A binder for this bacterial HEPN domain-containing protein faces a surface of mixed chemistry. Aromatic rings and aliphatic side chains lie among charged and polar groups, on helices and the loops between them. Covering the nonpolar parts releases water, but any polar group covered along with them needs a new partner, and a small helical protein has to meet both demands without straining its own fold.

The target sequence, which may be one domain of a larger protein, is: MTSAYDRWSEQAHYDLKTAQAMMESGRYLYVLFCCQQSVEKMLKALIAQRTQEFPPRLHNLIRLADAAGIKLEEDMADFLRELSAYYIQTRYPEEIADLSSQVKDRAAQEILTKTEGVILWLSSMK

The starting minibinder, 72 residues long, is: SLPLLTPEERRAVEREIEEHARAGDISELVDALEALFFRTDDLDGGAAFASRVARRNPKTAGPIDPVIRFHQ

Structure prediction before any mutation:
Amino acid sequence: MTSAYDRWSEQAHYDLKTAQAMMESGRYLYVLFCCQQSVEKMLKALIAQRTQEFPPRLHNLIRLADAAGIKLEEDMADFLRELSAYYIQTRYPEEIADLSSQVKDRAAQEILTKTEGVILWLSSMK
Amino acid sequence: SLPLLTPEERRAVEREIEEHARAGDISELVDALEALFFRTDDLDGGAAFASRVARRNPKTAGPIDPVIRFHQ
């Protein structure tokens, strides 16, 4: 039977694959969105596994890491704050144009590469 | 602040979406989807349409899904 961890983790990996496809298509706004969603769902997988409760309905990755009982090094916390901020910016139409102008090929690739590392790291912590 | 699509314009945008999906033109497909989602007051209908396009063109399901979710 599929556990709650497995269901969240499968969705997290689906979102990571989607981010990779959007990177190949040059659609960097959706790379940012899908990277944040992937990490969020992987954190929710860990919360469900460790607490045996439904994960909180949050998008803030720092708060989700706290709920999962994960200790964050400073560089990792900075990155999760960055991803959380991109997600918030995508919720406001007037900020989308500015965000799109700032995040191009190199920046999006760096974010995707870091996200891949975060997903591997979180997956190792089950 | 963006003007809404007229019904005629929406049908034209929907045809563009279908054409780009069939052709596998992903960047153009996303542009056309954005024209629909940013300029409609019928987000549920737009999502249903985009989902049907993804079913008819399975290679586009990956790119279409995040655009739908982005506008939820």

All structures here are models, and each effect on binding is a prediction from assessing them, not a measurement. The binder meets the target mainly through its helices 2 and 4. In each round, a script makes one or more swaps in the baseline, the best design so far, and the variant is compared with that baseline.

The first round makes the swap V30D in helix 2, where the binder's valine rests against the target's R27 and Y30. Predicted binding is greatly reduced. The variant has no reliable placement on the target, so its contacts cannot be read. Aspartate might seem a good neighbour for arginine, but it probably gives up nonpolar packing and brings a charge that is costly to strip of water beside the tyrosine ring.

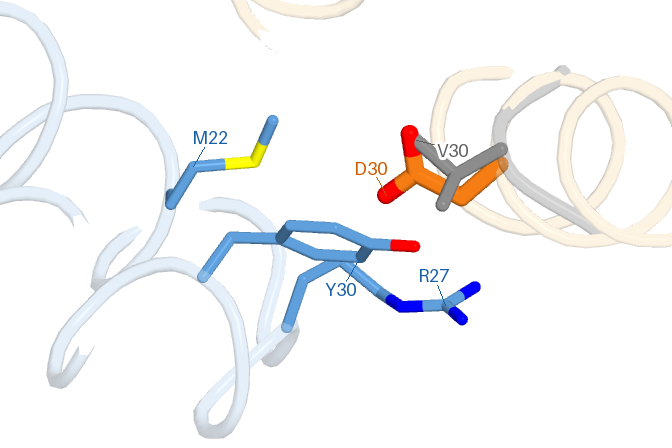
V30D, laid onto the baseline pose, with the target's M22, R27 and Y30; in all close-ups the old side chain is gray, the new one orange and the target's residues blue. The close-ups each come from a single predicted structure, whose polar contacts are dashed; a bond that most other predictions lack is treated as absent in the text.

Next comes F70Y in helix 4. The binder's phenylalanine lies among the target's L29, Y30, F33, T90 and I96, and its backbone forms a hydrogen bond with target R91. The swap is predicted to impair binding, and the modelled complex becomes uncertain. Tyrosine adds only a hydroxyl group, which suggests that this largely nonpolar pocket lacks either the room or a polar partner for it.

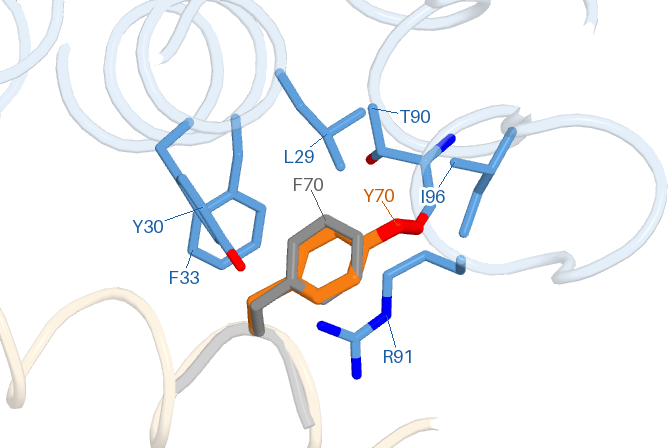
F70Y amid the target's L29, Y30, F33, T90, R91 and I96.

S27Y replaces a helix 2 serine that hydrogen-bonds to the target's R27 through both its backbone and its side chain. Predicted binding falls sharply, with no dependable binding geometry. A large ring in place of serine plausibly prevents the close approach that these bonds require.

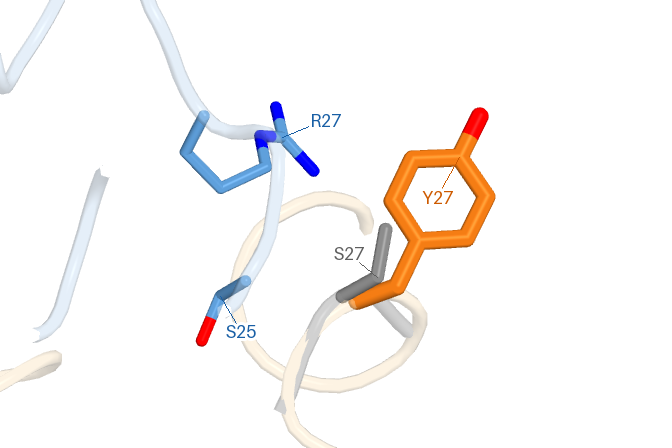
S27Y, superimposed on the baseline pose, beside the target's S25 and R27.

The binder's R69, in helix 4, forms a salt bridge with target D15, lies against F33 and hydrogen-bonds to Q37, while sitting near the like charge of K41. The swap R69P is predicted to impair binding severely. No trustworthy complex emerges. Proline removes the arginine's polar interactions, and it also lacks the backbone NH that a helix needs, so this round alone cannot separate lost contacts from a distorted helix.

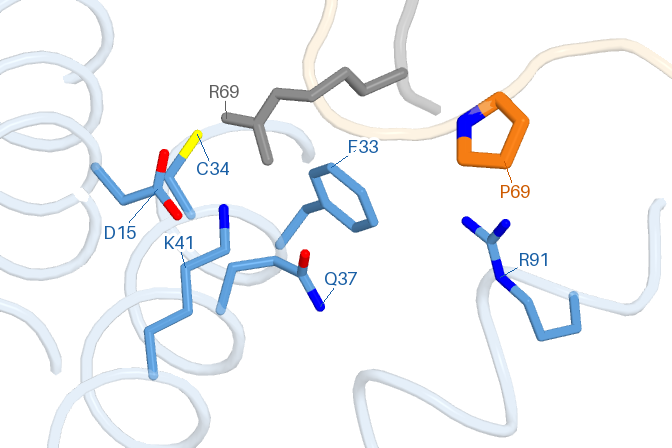
R69P, laid onto the baseline pose, with the target's D15, F33, C34, Q37, K41 and R91.

P63I alters a proline earlier in helix 4 that only grazes the target's M22. Predicted binding is improved, and the variant becomes the baseline. The isoleucine packs against M22, a natural pairing of nonpolar side chains. Elsewhere, binder V30 now reaches M22 too, the backbone of binder G62 hydrogen-bonds to target T18, and binder H71 hydrogen-bonds to target Y30. The gain may therefore reflect a resettling of the whole interface as well as the local contact.

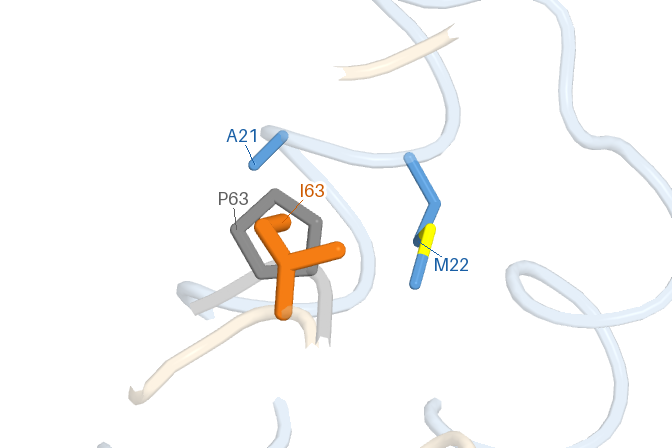
P63I next to the target's A21 and M22.

On this baseline, V67F enlarges a helix 4 valine that sits against the target's Y30. Predicted binding is much reduced, and the binder's position is left in doubt. Two aromatic rings can pack well together, but the space beside this tyrosine is probably too tight for a phenylalanine.

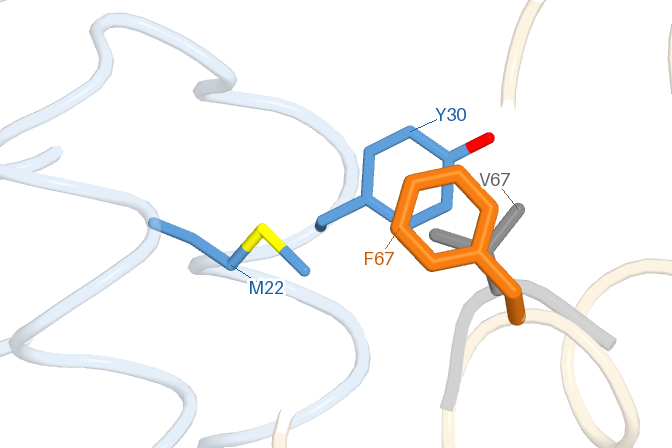
V67F with the target's M22 and Y30.

E34K reverses a charge in helix 2. The binder's glutamate makes a salt bridge with target R27, and both hydrogen-bonds to and lies against target Y30. The swap is predicted to impair binding heavily. There is no credible complex to inspect, but the likely cause is that lysine faces the arginine with a like charge and cannot accept a hydrogen bond from the tyrosine.

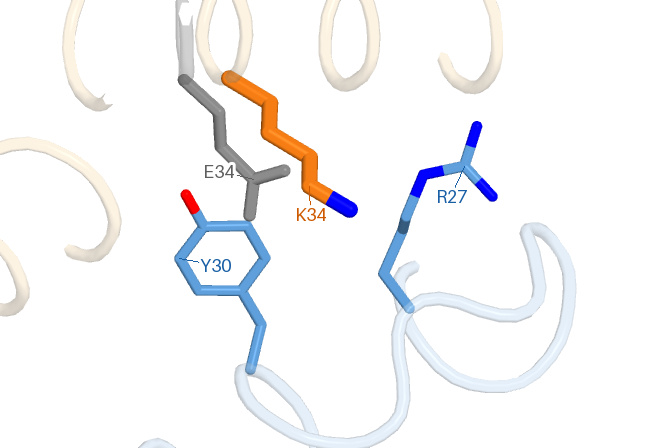
E34K near the target's R27 and Y30.

The next round combines G62P+F70M. The binder's G62 offers a backbone hydrogen bond to target T18, and F70 occupies the pocket formed by target L29, Y30, F33, T90 and I96. Predicted binding is essentially unchanged, so the baseline stays. Methionine keeps the same pocket contacts and the backbone bond to target R91, while proline keeps the bond to T18 and adds packing on target Y14. Binder P66 gains contact with target C34, and binder H71 loses its bond to target Y30. A flexible nonpolar chain seems able to stand in for the ring, although the two swaps could be offsetting each other.

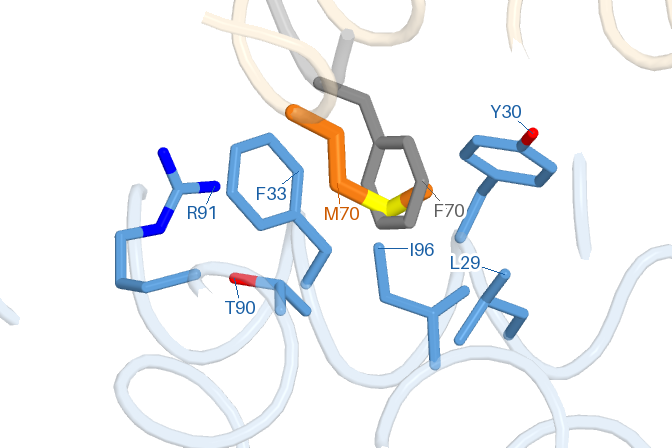
F70M surrounded by the target's L29, Y30, F33, T90, R91 and I96.

A61R places a long, charged side chain in helix 4, where the binder's alanine makes only glancing contact with target Y14. Predicted binding drops steeply, and the variant finds no well-defined placement. So slight a contact does not explain the loss; a disturbance of the binder's own packing is one possibility.

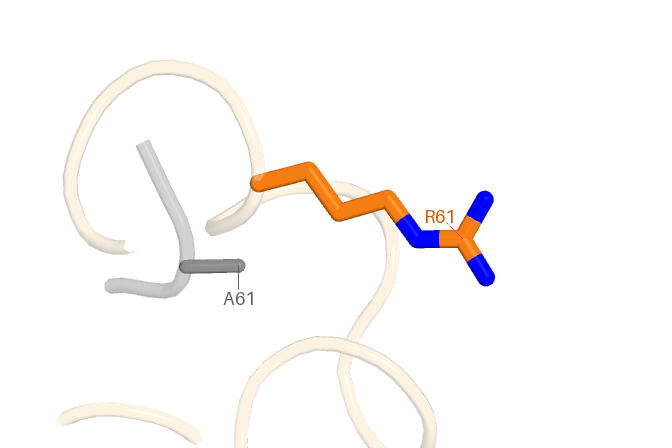
A61R, with no target residue close enough to be drawn.

R69Q returns to the binder arginine that touches target D15, F33 and Q37 and lies near K41. Predicted binding stays about the same, and the swap is not kept. Glutamine retains only the packing on F33. The salt bridge and hydrogen bond thus appear dispensable, perhaps because their loss is balanced by relief from the repulsion with K41. This also points to the backbone as the likelier problem with proline at this position.

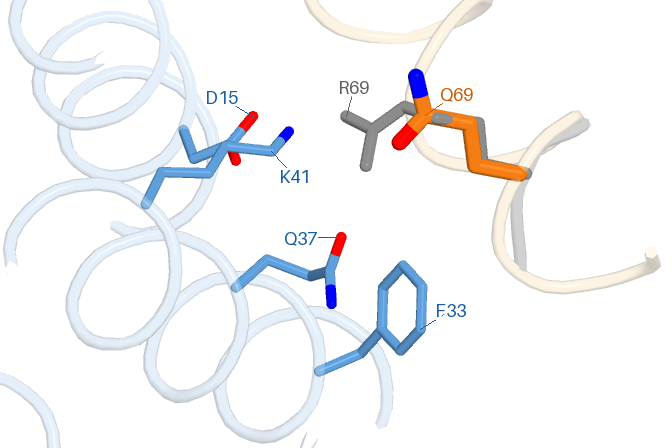
R69Q with the target's D15, F33, Q37 and K41.

V67A trims the binder valine that contacts target Y30. This is predicted to impair binding greatly, and the models offer no convincing arrangement of the pair. Alanine presumably leaves a gap against the ring. Together with V67F, the result suggests that this position is sensitive to size in both directions.

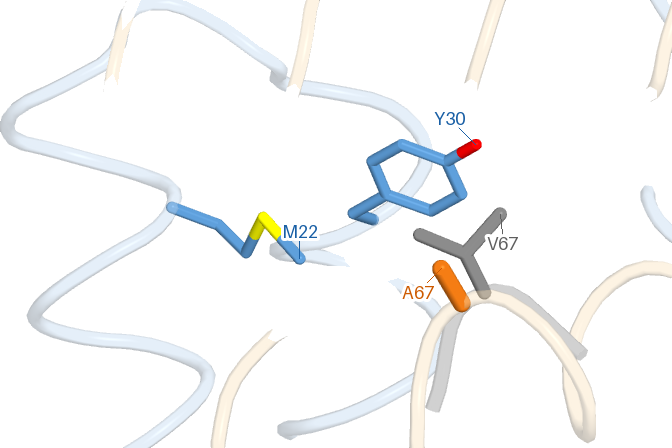
V67A beside the target's M22 and Y30.

F70D puts a carboxylate in place of the binder ring held among target L29, Y30, F33, T90 and I96. Predicted binding is far weaker, with no reliable docking. Aspartate would both underfill the pocket and bury a charge among nonpolar groups, which may be why it fares worse than tyrosine did.

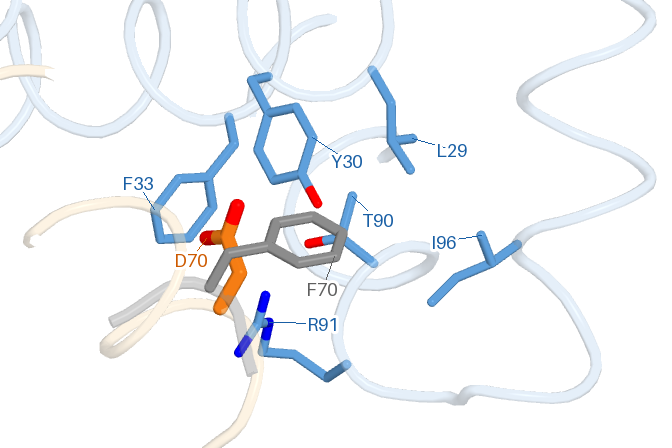
F70D, overlaid on the baseline pose, among the target's L29, Y30, F33, T90, R91 and I96.

With E34R, an arginine replaces the binder glutamate that engages target R27 and Y30. Predicted binding is strongly reduced, and the complex is poorly defined. Arginine and lysine differ in shape and hydrogen bonding but give the same outcome, so the reversal of charge beside R27 is the simplest explanation.

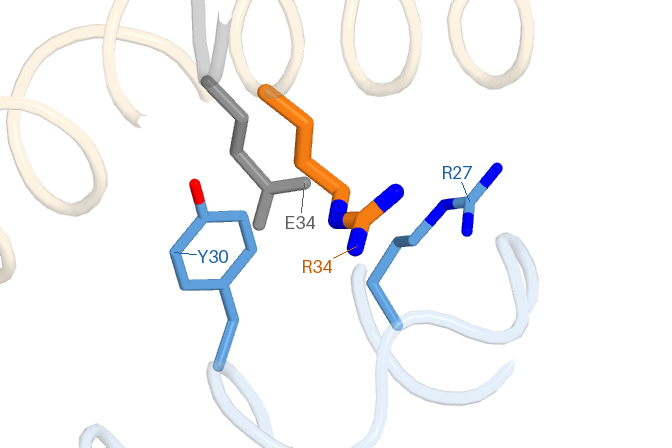
E34R with the target's R27 and Y30.

P66A changes a helix 4 proline that, in the current baseline, presses on target T18. Predicted binding is greatly improved, and the swap is carried forward. The alanine only brushes the target's T18, M22, Y30, F33 and C34, and the backbone bond from binder G62 to T18 disappears, so added contacts do not account for the gain. Alanine favors helices and restores a backbone NH. It may make helix 4 more regular, while its small methyl group lets that helix settle against the target.

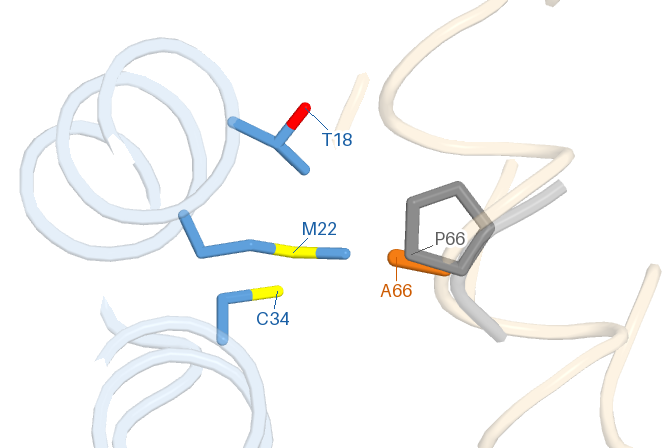
P66A near the target's T18, M22 and C34.

I63P+H71F restores the original proline where binder I63 packs on target M22, and replaces the histidine that hydrogen-bonds to target Y30. The pair is predicted to improve binding and becomes the new baseline. P63 now packs on both T18 and M22 of the target, and F71 meets target I96. Binder L2 gains contact with target P93, and binder F38 with P93 and I96, while F70 loses touch with target T90. Fuller cover of the nonpolar patch at P93 and I96 is a plausible reason, but neither swap is tested alone. Proline's closer fit than at the start suggests that the value of a residue at position 63 depends on its neighbours.

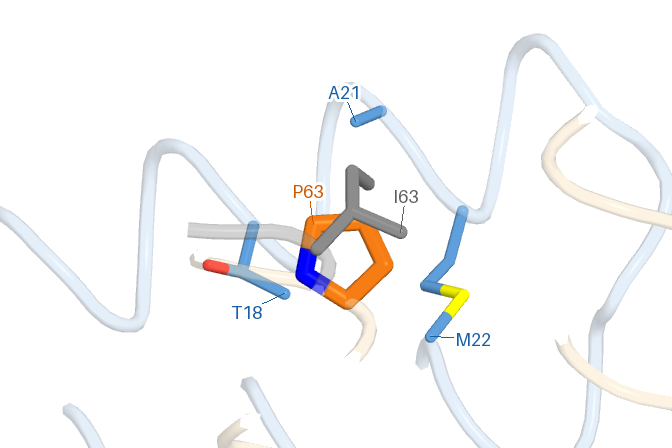
I63P with the target's T18, A21 and M22.

F38Q+V67W alters both contact helices: binder F38 lies on target P93 and I96, and binder V67 on target Y30. Predicted binding is reduced by a wide margin. Glutamine makes no lasting contact with the target, whereas tryptophan still touches Y30. Although binder F70 regains target T90, the packing of binder L2 on P93, E34 on Y30 and F71 on I96 is lost. The bulky indole may wedge the surfaces apart, consistent with V67F, but its effect cannot be separated from that of F38Q.

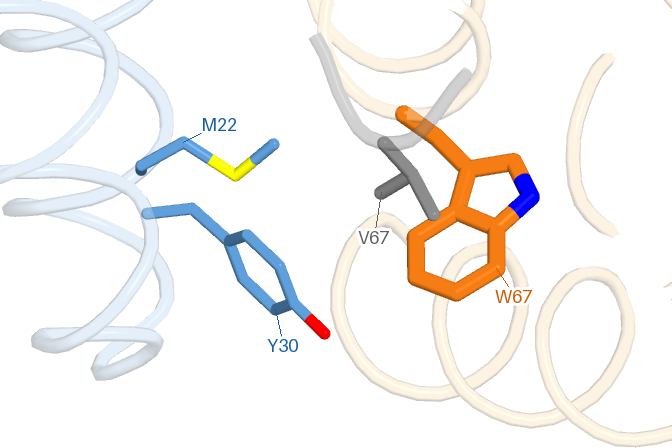
V67W next to the target's M22 and Y30.

In L2P+F38L, the residues replaced are a binder loop leucine that touches target P93 and the phenylalanine that covers P93 and I96. There is little change in predicted binding, and the baseline is retained. Neither new residue holds a stable contact with the target. Binder F71 also loses I96, while F70 recovers target T90. These outer contacts seem to be expendable, which casts more suspicion on the tryptophan in the previous round and leaves the source of the gain from I63P+H71F uncertain.

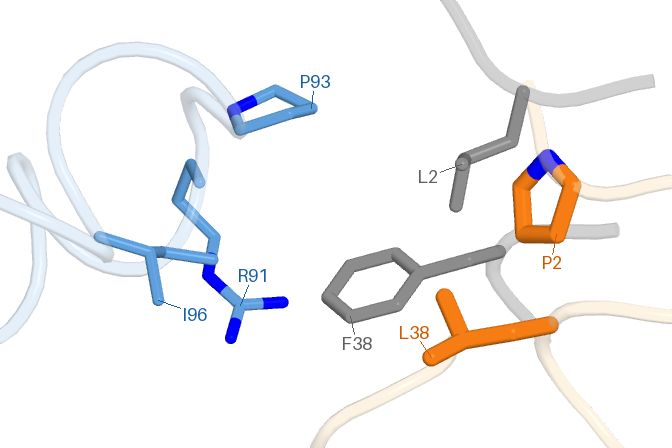
F38L and L2P with the target's R91, P93 and I96.

D65E+R69V changes two residues of helix 4. Binder D65 packs against and hydrogen-bonds to target Y14, while R69, which in this baseline no longer pairs with target D15, rests on F33 near K41. Predicted binding is about level with the baseline, and the pair is not adopted. Glutamate preserves both interactions with Y14, and valine keeps the F33 contact without the like charge. As with glutamine, packing on F33 appears to be enough at position 69.

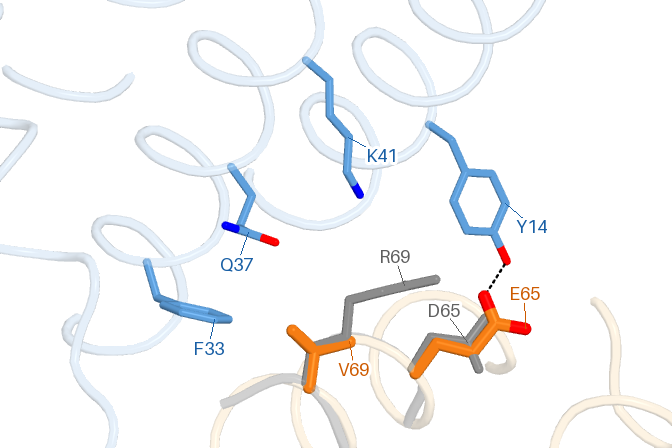
R69V and D65E with the target's Y14, F33, Q37 and K41.

S27N revisits the binder serine whose backbone and side chain hydrogen-bond to target R27. Predicted binding is effectively unchanged, so serine remains. Asparagine reproduces both kinds of bond. Read alongside S27Y, this suggests that the position accepts a compact polar residue but not a bulky one.

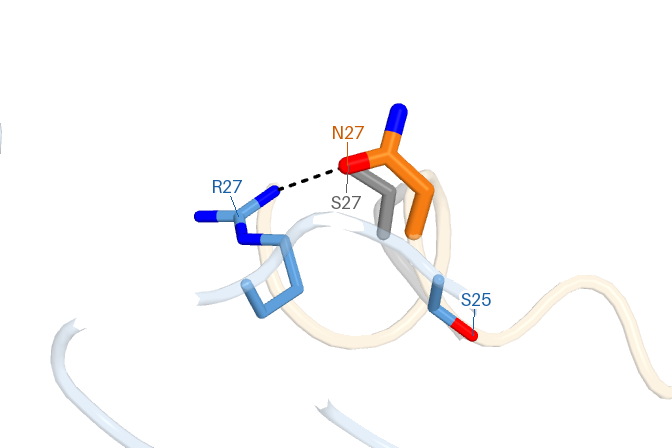
S27N beside the target's S25 and R27.

The best design overall is the baseline produced by I63P+H71F. Because position 63 has returned to proline, it differs from the start only by P66A+H71F. Its predicted binding is much improved over the starting design, and its interface is modelled with confidence.

Its sequence is: SLPLLTPEERRAVEREIEEHARAGDISELVDALEALFFRTDDLDGGAAFASRVARRNPKTAGPIDAVIRFFQ

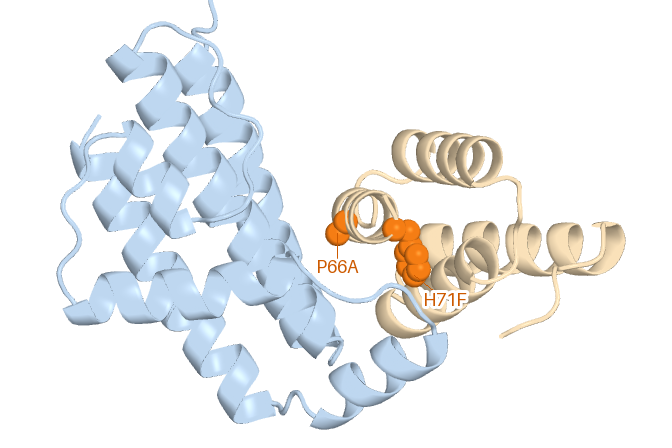
The whole final complex, with the target in pale blue, the binder in pale orange and the side chains that differ from the start as orange spheres.

The predictions favor a binder that fits closely around the target's R27 and Y30 and fills the neighbouring nonpolar pocket. On helix 2, they favor a compact hydrogen-bonding residue, serine or asparagine, at position 27, a nonpolar valine at 30, and glutamate at 34 to engage both R27 and Y30. Binder D31 also forms a salt bridge with R27, though it is never varied. On helix 4, position 67 is best served by valine, and position 70 by a large nonpolar side chain against target Y30, F33 and I96, either phenylalanine or possibly methionine. Alanine in place of proline at 66 brings the largest predicted gain. Nonpolar residues at 63 and 71 accompany further gains, while positions 2, 38, 62, 65 and 69 show some tolerance.

The changes to avoid, according to these predictions, are a positive charge at binder position 34, aspartate at 30 or 70, a hydroxyl on the ring at 70, a bulky ring at 27, and either aromatic bulk or alanine at 67. Proline at 69 and arginine at 61 are also disfavored, possibly because a binder must keep its own helices well formed and well packed to present these side chains to the target.